# Side-chain changes in a minibinder directed at an Imm45 family immunity protein

## The sequences and the site

The target was an Imm45 family immunity protein from Bacteroidaceae: MAKNQKHRIRLLDYKGETIHRGVIIQYEDVYTKTLWHLLVCEPENKIETLGCLLINISGYYAGCVEYVLPEESCSLECKYGIRTNWLISNWDKLMFNPQYKCPIQSVWLIDNGIGL

The starting design was a 68-residue minibinder: SSPEEMVDMILDIYAALVEEAVEEGDEEGLERIAEELEELAKGMPTEEAALLQNAALQARKSKRDLQR

Predicted structure:
């Protein structure tokens, strides 16, 4: 019980420049009310034109690649994260599909990923 | 139009097409949408191409929902 506390912060309140790999992006789909959990993963196979992958870790589609980000989204520090300002600026383009929409104000980051 | 403006316009058009195809249960239409987005990506700079490839992936996510 005492160890199940997860630290989460709204994306718009996050002050870091980088959303690191291992962070979970959480949001509720407006239309289906599905609670999505997307794990930020390192870029695939050092492909120079791609940034991080967002992989679903909950529900029926757990394990699926849900979003592939361009290399322009990569942290200036390293390729292991997403620039916070890029994600905020491009959220609506990523969420273009009306079946998967979520307002950016309702997006959360969970910093306490899988504790192993 | 700039590549960024073209992507915005393409995404607006294709979001409406995805919505219509889903309402009609048109799986083949969603695959055509994804293929068109992939083709449009070939004419774009790298970031814009990746955003259109993401859009193709999103259309195929709707197709997988219909197949379930």
């Amino acid at each position: 019980m005492a160890k199940n506390q997860k630290h989460r912060i709204r994306l718009l309140d996050y002050k870091g420049e980088t959303i690191h790999r291992g962070v979970i992006i959480q949001y509720e789909d407006v239309y289906t009310k599905t609670l999505w959990h997307l794990l930020v993963c390192e870029p695939e196979n050092k492909i120079e034109t791609l940034g991080c992958l967002l992989i679903n870790i909950s529900g029926y589609y757990a394990g699926c690649v849900e979003y592939v980000l361009p290399e322009e989204s990569c942290s200036l520090e390293c390729k292991y994260g997403i620039r916070t300002n890029w994600l905020i600026s491009n959220w609506d383009k990523l969420m273009f599909n009306p079946q998967y929409k979520c307002p950016i104000q309702s997006v959360w980051l969970i910093d306490n990923g899988i504790g192993l | 139009s700039s590549p960024e403006e073209m992507v915005d316009m393409i995404l607006d058009i294709y979001a409406a097409l995805v919505e219509e195809a889903v309402e009609e249960g048109d799986e083949e239409g969603l695959e055509r949408i994804a293929e068109e987005l992939e083709e449009l990506a070939k004419g774009m700079p790298t970031e814009e191409a990746a955003l259109l490839q993401n859009a193709a992936l999103q259309a195929r996510k709707s197709k997988r929902d219909l197949q379930r």

The binder met the target mainly through two helices. Helix 1 laid nonpolar side chains against target Phe96 and paired two acidic residues with target Lys93. Helix 3 ran from target Pro70 and Glu72, past Glu66, Tyr67 and Asn97, to the target's loop residues Tyr61 and Tyr100.

All structures and binding outcomes described here were computed, and none was measured. Each variant carried one change to the incumbent, the best design at that point, and was compared with it.

## p.Thr46Ser

Binder Thr46, in helix 3, formed a hydrogen bond with target Glu72. Its replacement by serine was predicted to weaken binding, and the starting design remained the incumbent.

Serine kept that bond and added another to the backbone of target Glu71, but the binder shifted, and its Glu4, Asp8 and Leu11 all lost contact with target Lys93. New contacts along helix 3 apparently did not compensate for loosening helix 1.

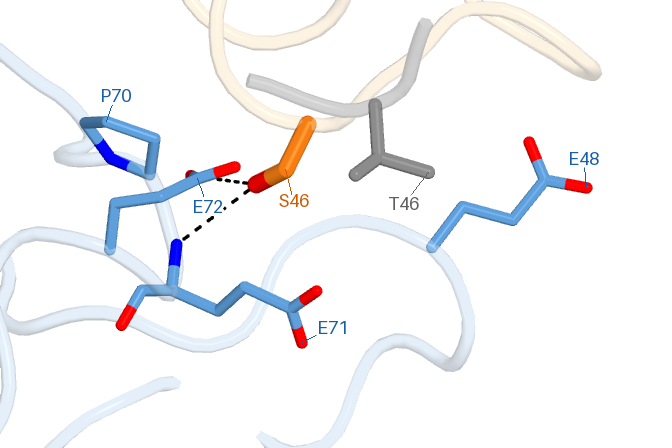
The p.Thr46Ser change near target Glu48, Pro70, Glu71 and Glu72, with the old side chain gray, the new one orange and target residues blue. Dashes in these pictures mark polar contacts in a single prediction; the discussion ignores those that don't recur across predictions.

## p.Lys61Tyr

Tyrosine replaced binder Lys61, a helix 3 residue that formed a salt bridge with target Glu66 and hydrogen bonds with target Tyr67 and Tyr100. The variant was predicted to bind much more weakly and was discarded.

The ring lay against target Val65 and Glu66, with a hydrogen bond to the Val65 backbone, but the lysine's polar contacts were gone, as was the salt bridge from binder Arg64 to Glu66. A flexible cation probably suited this acidic, tyrosine-lined patch better than a neutral ring.

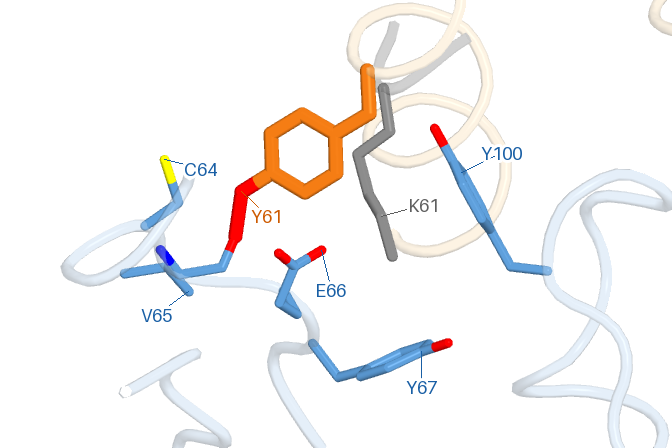
The p.Lys61Tyr change with target Cys64, Val65, Glu66, Tyr67 and Tyr100.

## p.Leu57Val

Binder Leu57, in helix 3, only grazed target Val65, Glu66 and Tyr67. Shortening it to valine was predicted to destabilize the complex severely, so leucine stayed.

Valine sat more firmly against target Val65 and Glu66, while binder Arg64 lost target Tyr61 and Glu66, and binder Glu19 left target Pro98. The shorter, β-branched residue, which is less favorable in helices, may have altered how helix 3 was seated.

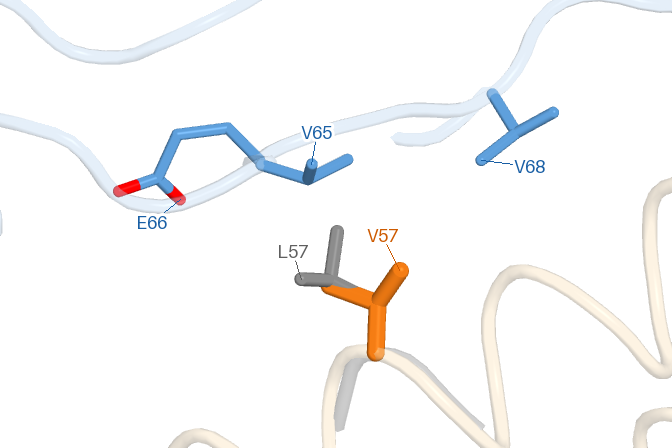
The p.Leu57Val change with target Val65, Glu66 and Val68, the old binder superimposed on the new pose.

## p.Lys63Leu

Leucine was substituted for binder Lys63, a helix 3 residue without lasting contact with the target. This change was predicted to strengthen binding, and the variant became the incumbent.

Leucine did not engage the target either, although binder Asn54 gained a hydrogen bond to the backbone of target Val68. Leucine may have steadied the helix, but direct contacts did not explain the gain.

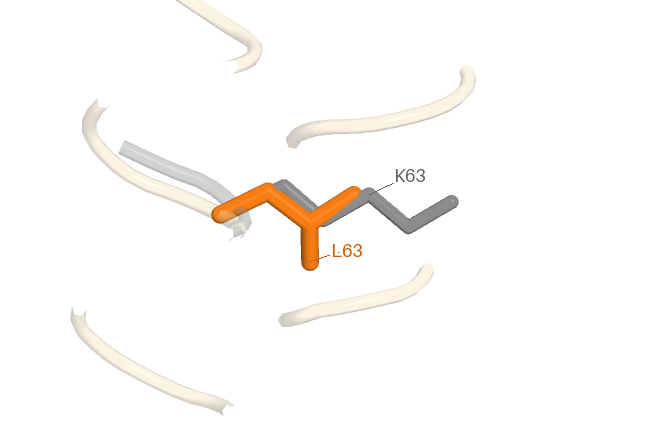
The p.Lys63Leu change, with no target residue near enough to be drawn.

## p.Ala59Asn

Binder Ala59, which brushed target Asn97 from helix 3, was changed to asparagine. Predicted binding was essentially unaltered, and alanine was retained.

Asparagine made the same marginal contact. Elsewhere, gains such as binder Asn54 meeting target Leu94 seemed to offset losses such as binder Gln58 leaving target Phe96.

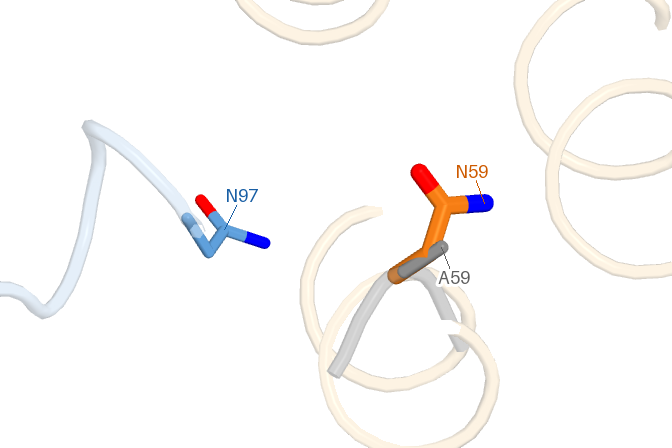
The p.Ala59Asn change beside target Asn97.

## p.Arg68Met

The binder's terminal loop residue, Arg68, rested against target Tyr60. With methionine in its place, the design was predicted to bind far more weakly and was set aside.

Methionine touched both target Tyr60 and Tyr61, while the distant binder Leu51 lost contact with target Trp86. Removing the positive charge may have mattered, but the local contacts did not account for so large an effect.

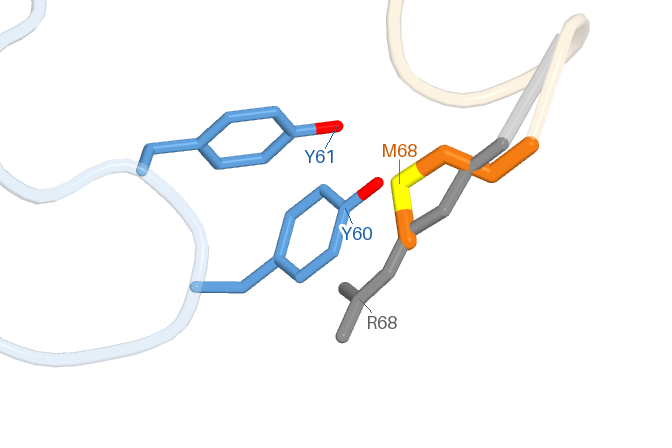
The p.Arg68Met change with target Tyr60 and Tyr61.

## p.Leu51Phe

Binder Leu51, in helix 3, lay against target Trp86. Its exchange for phenylalanine was predicted to stabilize the complex, and the change was carried forward together with p.Lys63Leu.

The ring reached target Trp86, Asn90, Lys93 and Leu94, probably covering this helical surface more completely than leucine could. Binder Tyr14 also met target Phe96, binder Asn54 met target Leu94, and binder Gln58 gained a hydrogen bond to target Glu66. These gains apparently outweighed the losses, which included the salt bridge from binder Glu4 to target Lys93.

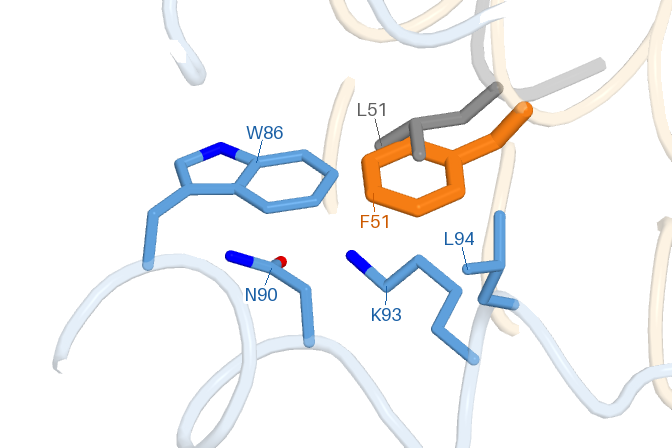
The p.Leu51Phe change with target Trp86, Asn90, Lys93 and Leu94.

## p.Thr46Ser alongside Phe51 and Leu63

Serine again replaced binder Thr46, which now only skimmed target Thr49 and Glu72. The variant was predicted to bind about as tightly as the incumbent and was not adopted.

Serine formed a hydrogen bond with target Glu72, this time without the losses in helix 1. The effect of this change thus appeared to depend on the rest of the binder.

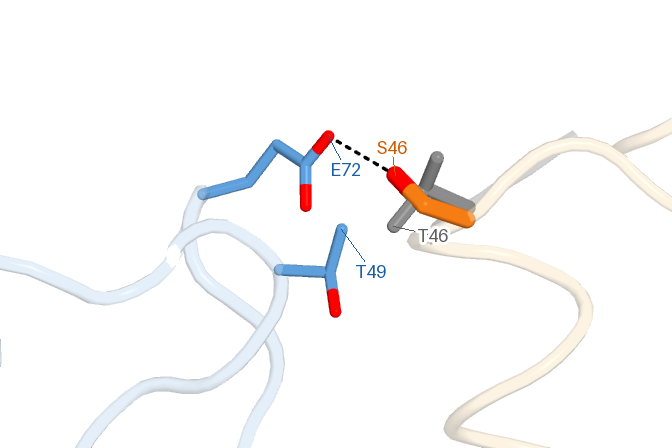
The p.Thr46Ser change with target Thr49 and Glu72.

## p.Gln58Trp

From the middle of helix 3, binder Gln58 hydrogen-bonded to the side chain and backbone of target Glu66, touched target Tyr67, and bonded through its own backbone to target Asn97. Tryptophan here was predicted to weaken binding greatly, and glutamine was kept.

The indole lay against target Phe96, Asn97 and Tyr100 and made none of those hydrogen bonds. Neighboring binder residues Asn54, Lys61 and Ser62 also lost contacts, suggesting that its bulk disrupted a closely fitted polar network.

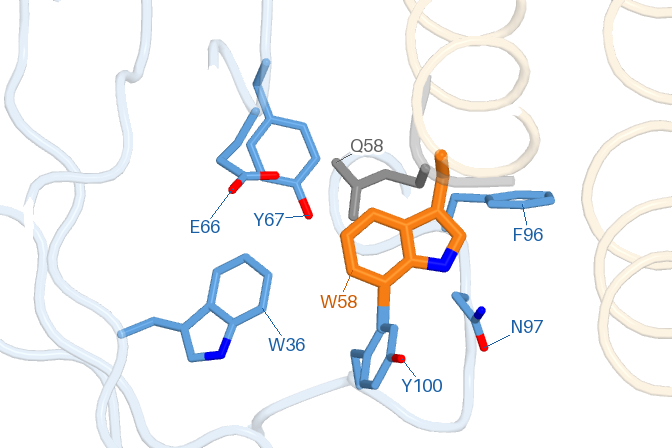
The p.Gln58Trp change with target Trp36, Glu66, Tyr67, Phe96, Asn97 and Tyr100.

## p.Ala59His

Binder Ala59, still in glancing contact with target Asn97, was changed to histidine. A large destabilization of the complex was predicted, and the incumbent stood.

Histidine settled against target Phe96, while binder Tyr14 and Val18 lost that residue and binder Val22 lost target Gln99. Since asparagine had been tolerated, the likely difficulty was the larger ring crowding helix 1 away from the target loop.

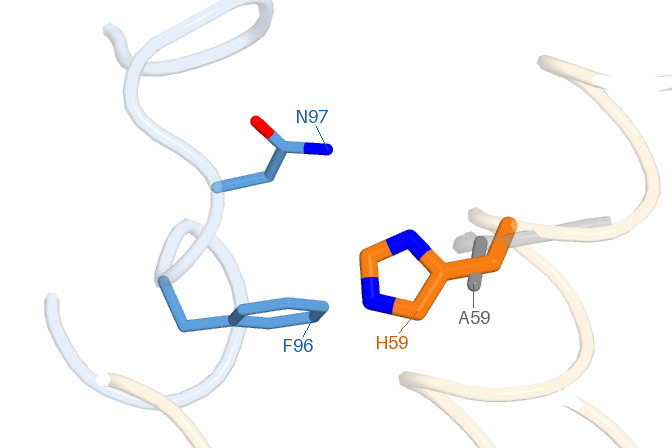
The p.Ala59His change with target Phe96 and Asn97.

## p.Val18Thr

Binder Val18, one of the helix 1 residues against target Phe96, was replaced by the similarly shaped but polar threonine. The change was predicted neither to strengthen nor to weaken binding appreciably, and valine remained.

Threonine made only light contact with target Phe96 and Asn97, but binder Ala15 reached target Pro98, which may have compensated.

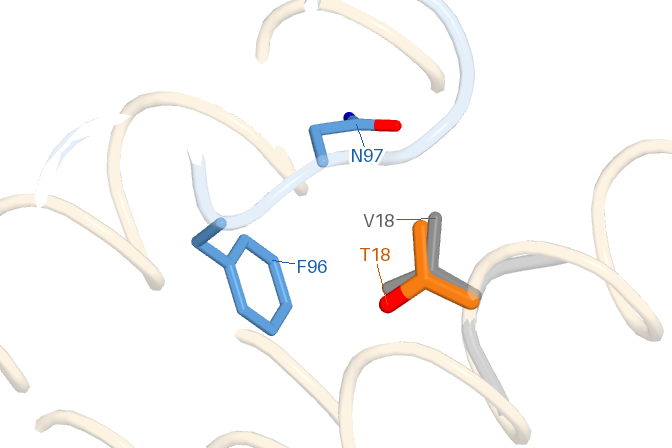
The p.Val18Thr change with target Phe96 and Asn97.

## p.Thr46Asp

Aspartate took the place of binder Thr46, at the fringe of target Thr49 and Glu72. The predicted stability of the complex hardly moved, and the change was not kept.

Aspartate had no persistent target partner, which probably explained why an added negative charge in the vicinity of target Glu72 carried no evident cost.

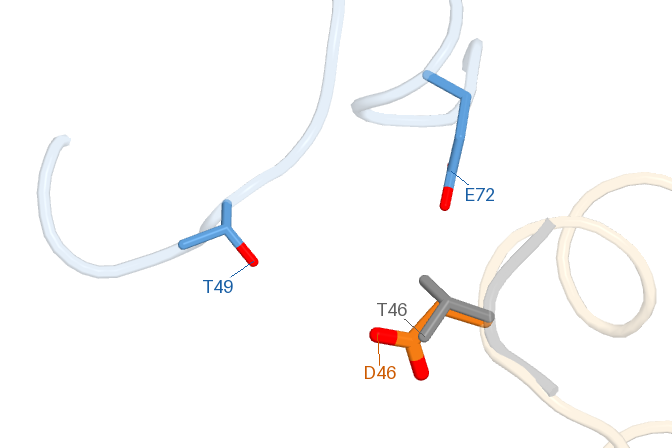
The p.Thr46Asp change with target Thr49 and Glu72.

## p.Arg64Leu

Binder Arg64, late in helix 3, leaned on target Tyr61. The leucine variant was predicted to bind comparably, leaving the incumbent in place.

Leucine preserved the contact and added a hydrogen bond from its backbone to the same tyrosine. The arginine's original salt bridge with target Glu66 was already absent in the incumbent, so a nonpolar contact apparently sufficed.

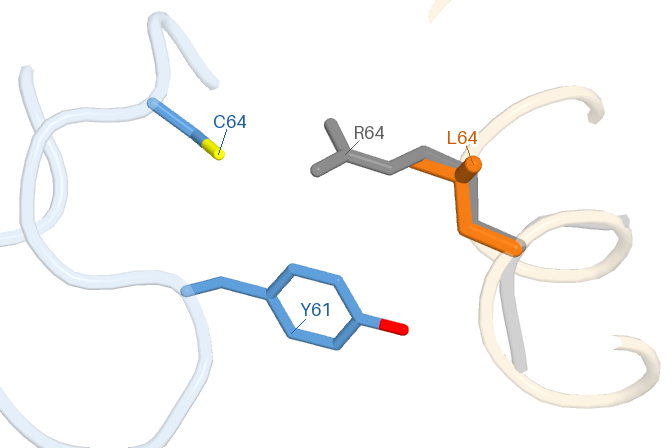
The p.Arg64Leu change with target Tyr61 and Cys64.

## p.Glu4Val

Binder Glu4, in helix 1, by now made only slight contact with target Lys93. Valine at this position left predicted binding much the same and was not carried forward.

It approached the lysine just as loosely. With no salt bridge left to break, the charge was presumably dispensable.

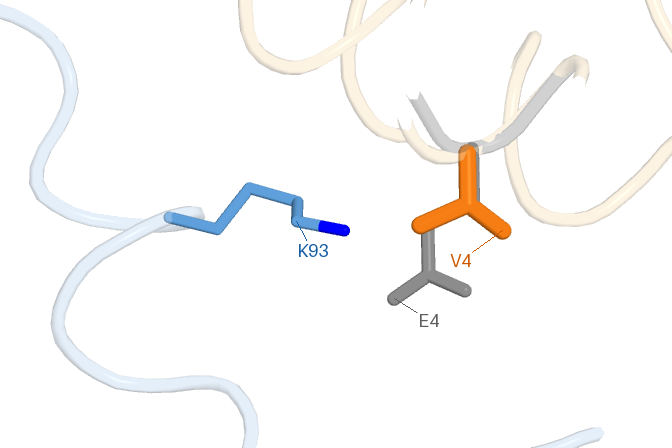
The p.Glu4Val change beside target Lys93.

## p.Met44Phe

Phenylalanine replaced binder Met44, a loop residue that did not consistently reach the target. No appreciable change in affinity was predicted, and methionine stayed.

The ring likewise found no target partner, suggesting that added aromatic surface offered little away from the interface.

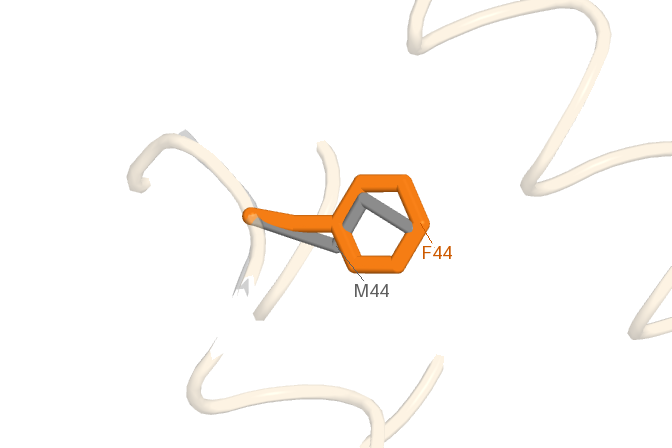
The p.Met44Phe change, with no target residue within drawing distance.

## p.Ser62Gln

Binder Ser62, in helix 3, hydrogen-bonded to target Asn97 and Gln99 and, through its backbone, to target Tyr100. Lengthening it to glutamine was predicted to destabilize the complex, and serine was retained.

Glutamine touched the same residues without those hydrogen bonds, and binder Gln58 lost its backbone bond to target Asn97. The short serine probably allowed a closer approach to this loop.

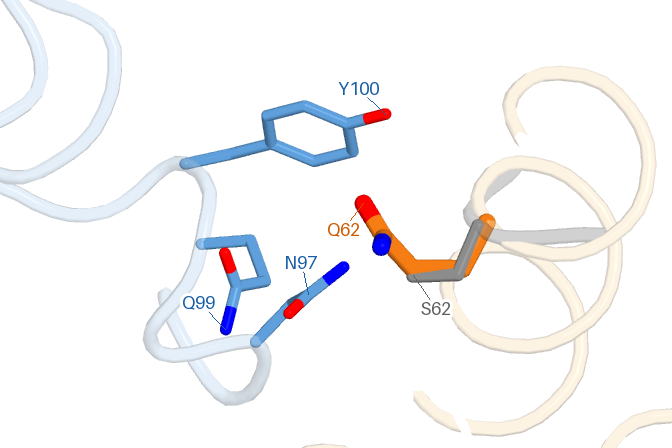
The p.Ser62Gln change with target Asn97, Gln99 and Tyr100.

## The resulting design

The best design combined p.Leu51Phe with p.Lys63Leu and was predicted to bind far more tightly than the starting design, with a confidently modelled interface.

Its sequence was: SSPEEMVDMILDIYAALVEEAVEEGDEEGLERIAEELEELAKGMPTEEAAFLQNAALQARKSLRDLQR

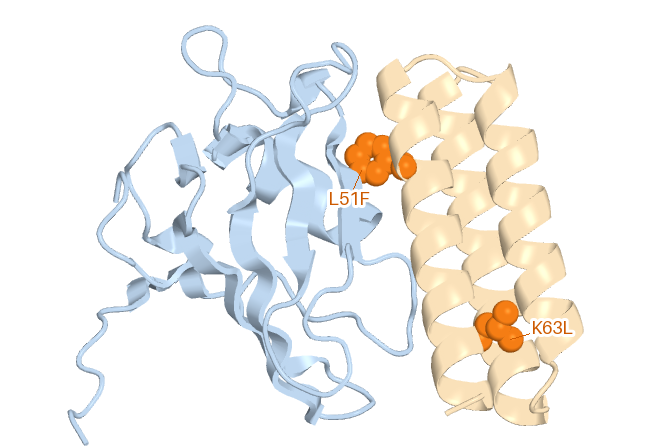
The final complex, with the target pale blue, the binder pale orange and the changed side chains, binder Phe51 and Leu63, as orange spheres.

## What the target favored in a binder

The predictions favored nonpolar coverage of two neighboring regions. An aromatic ring at binder position 51 spanned target Trp86, Asn90, Lys93 and Leu94, while binder Leu11, Tyr14, Ala15, Val18 and Ala55 surrounded target Phe96. Beside them, binder Asp8 kept its salt bridge with target Lys93.

Along the binder's helix 3, they favored fitted polar side chains: glutamine at 58 and lysine at 61 for target Glu66, and a small serine at 62 for target Asn97 and Gln99. They also preferred binder Leu57, Leu63 and Arg68, for reasons less evident from the contacts. Binder positions 4, 18, 44 and 64 tolerated the substitutions tried, as did 46 once Phe51 and Leu63 were present.

The changes to avoid, on these predictions, were those that traded hydrogen bonds or charge pairing for bulk at binder positions 58, 61 and 62, or placed a ring at 59, where it appeared to compete with helix 1 for target Phe96.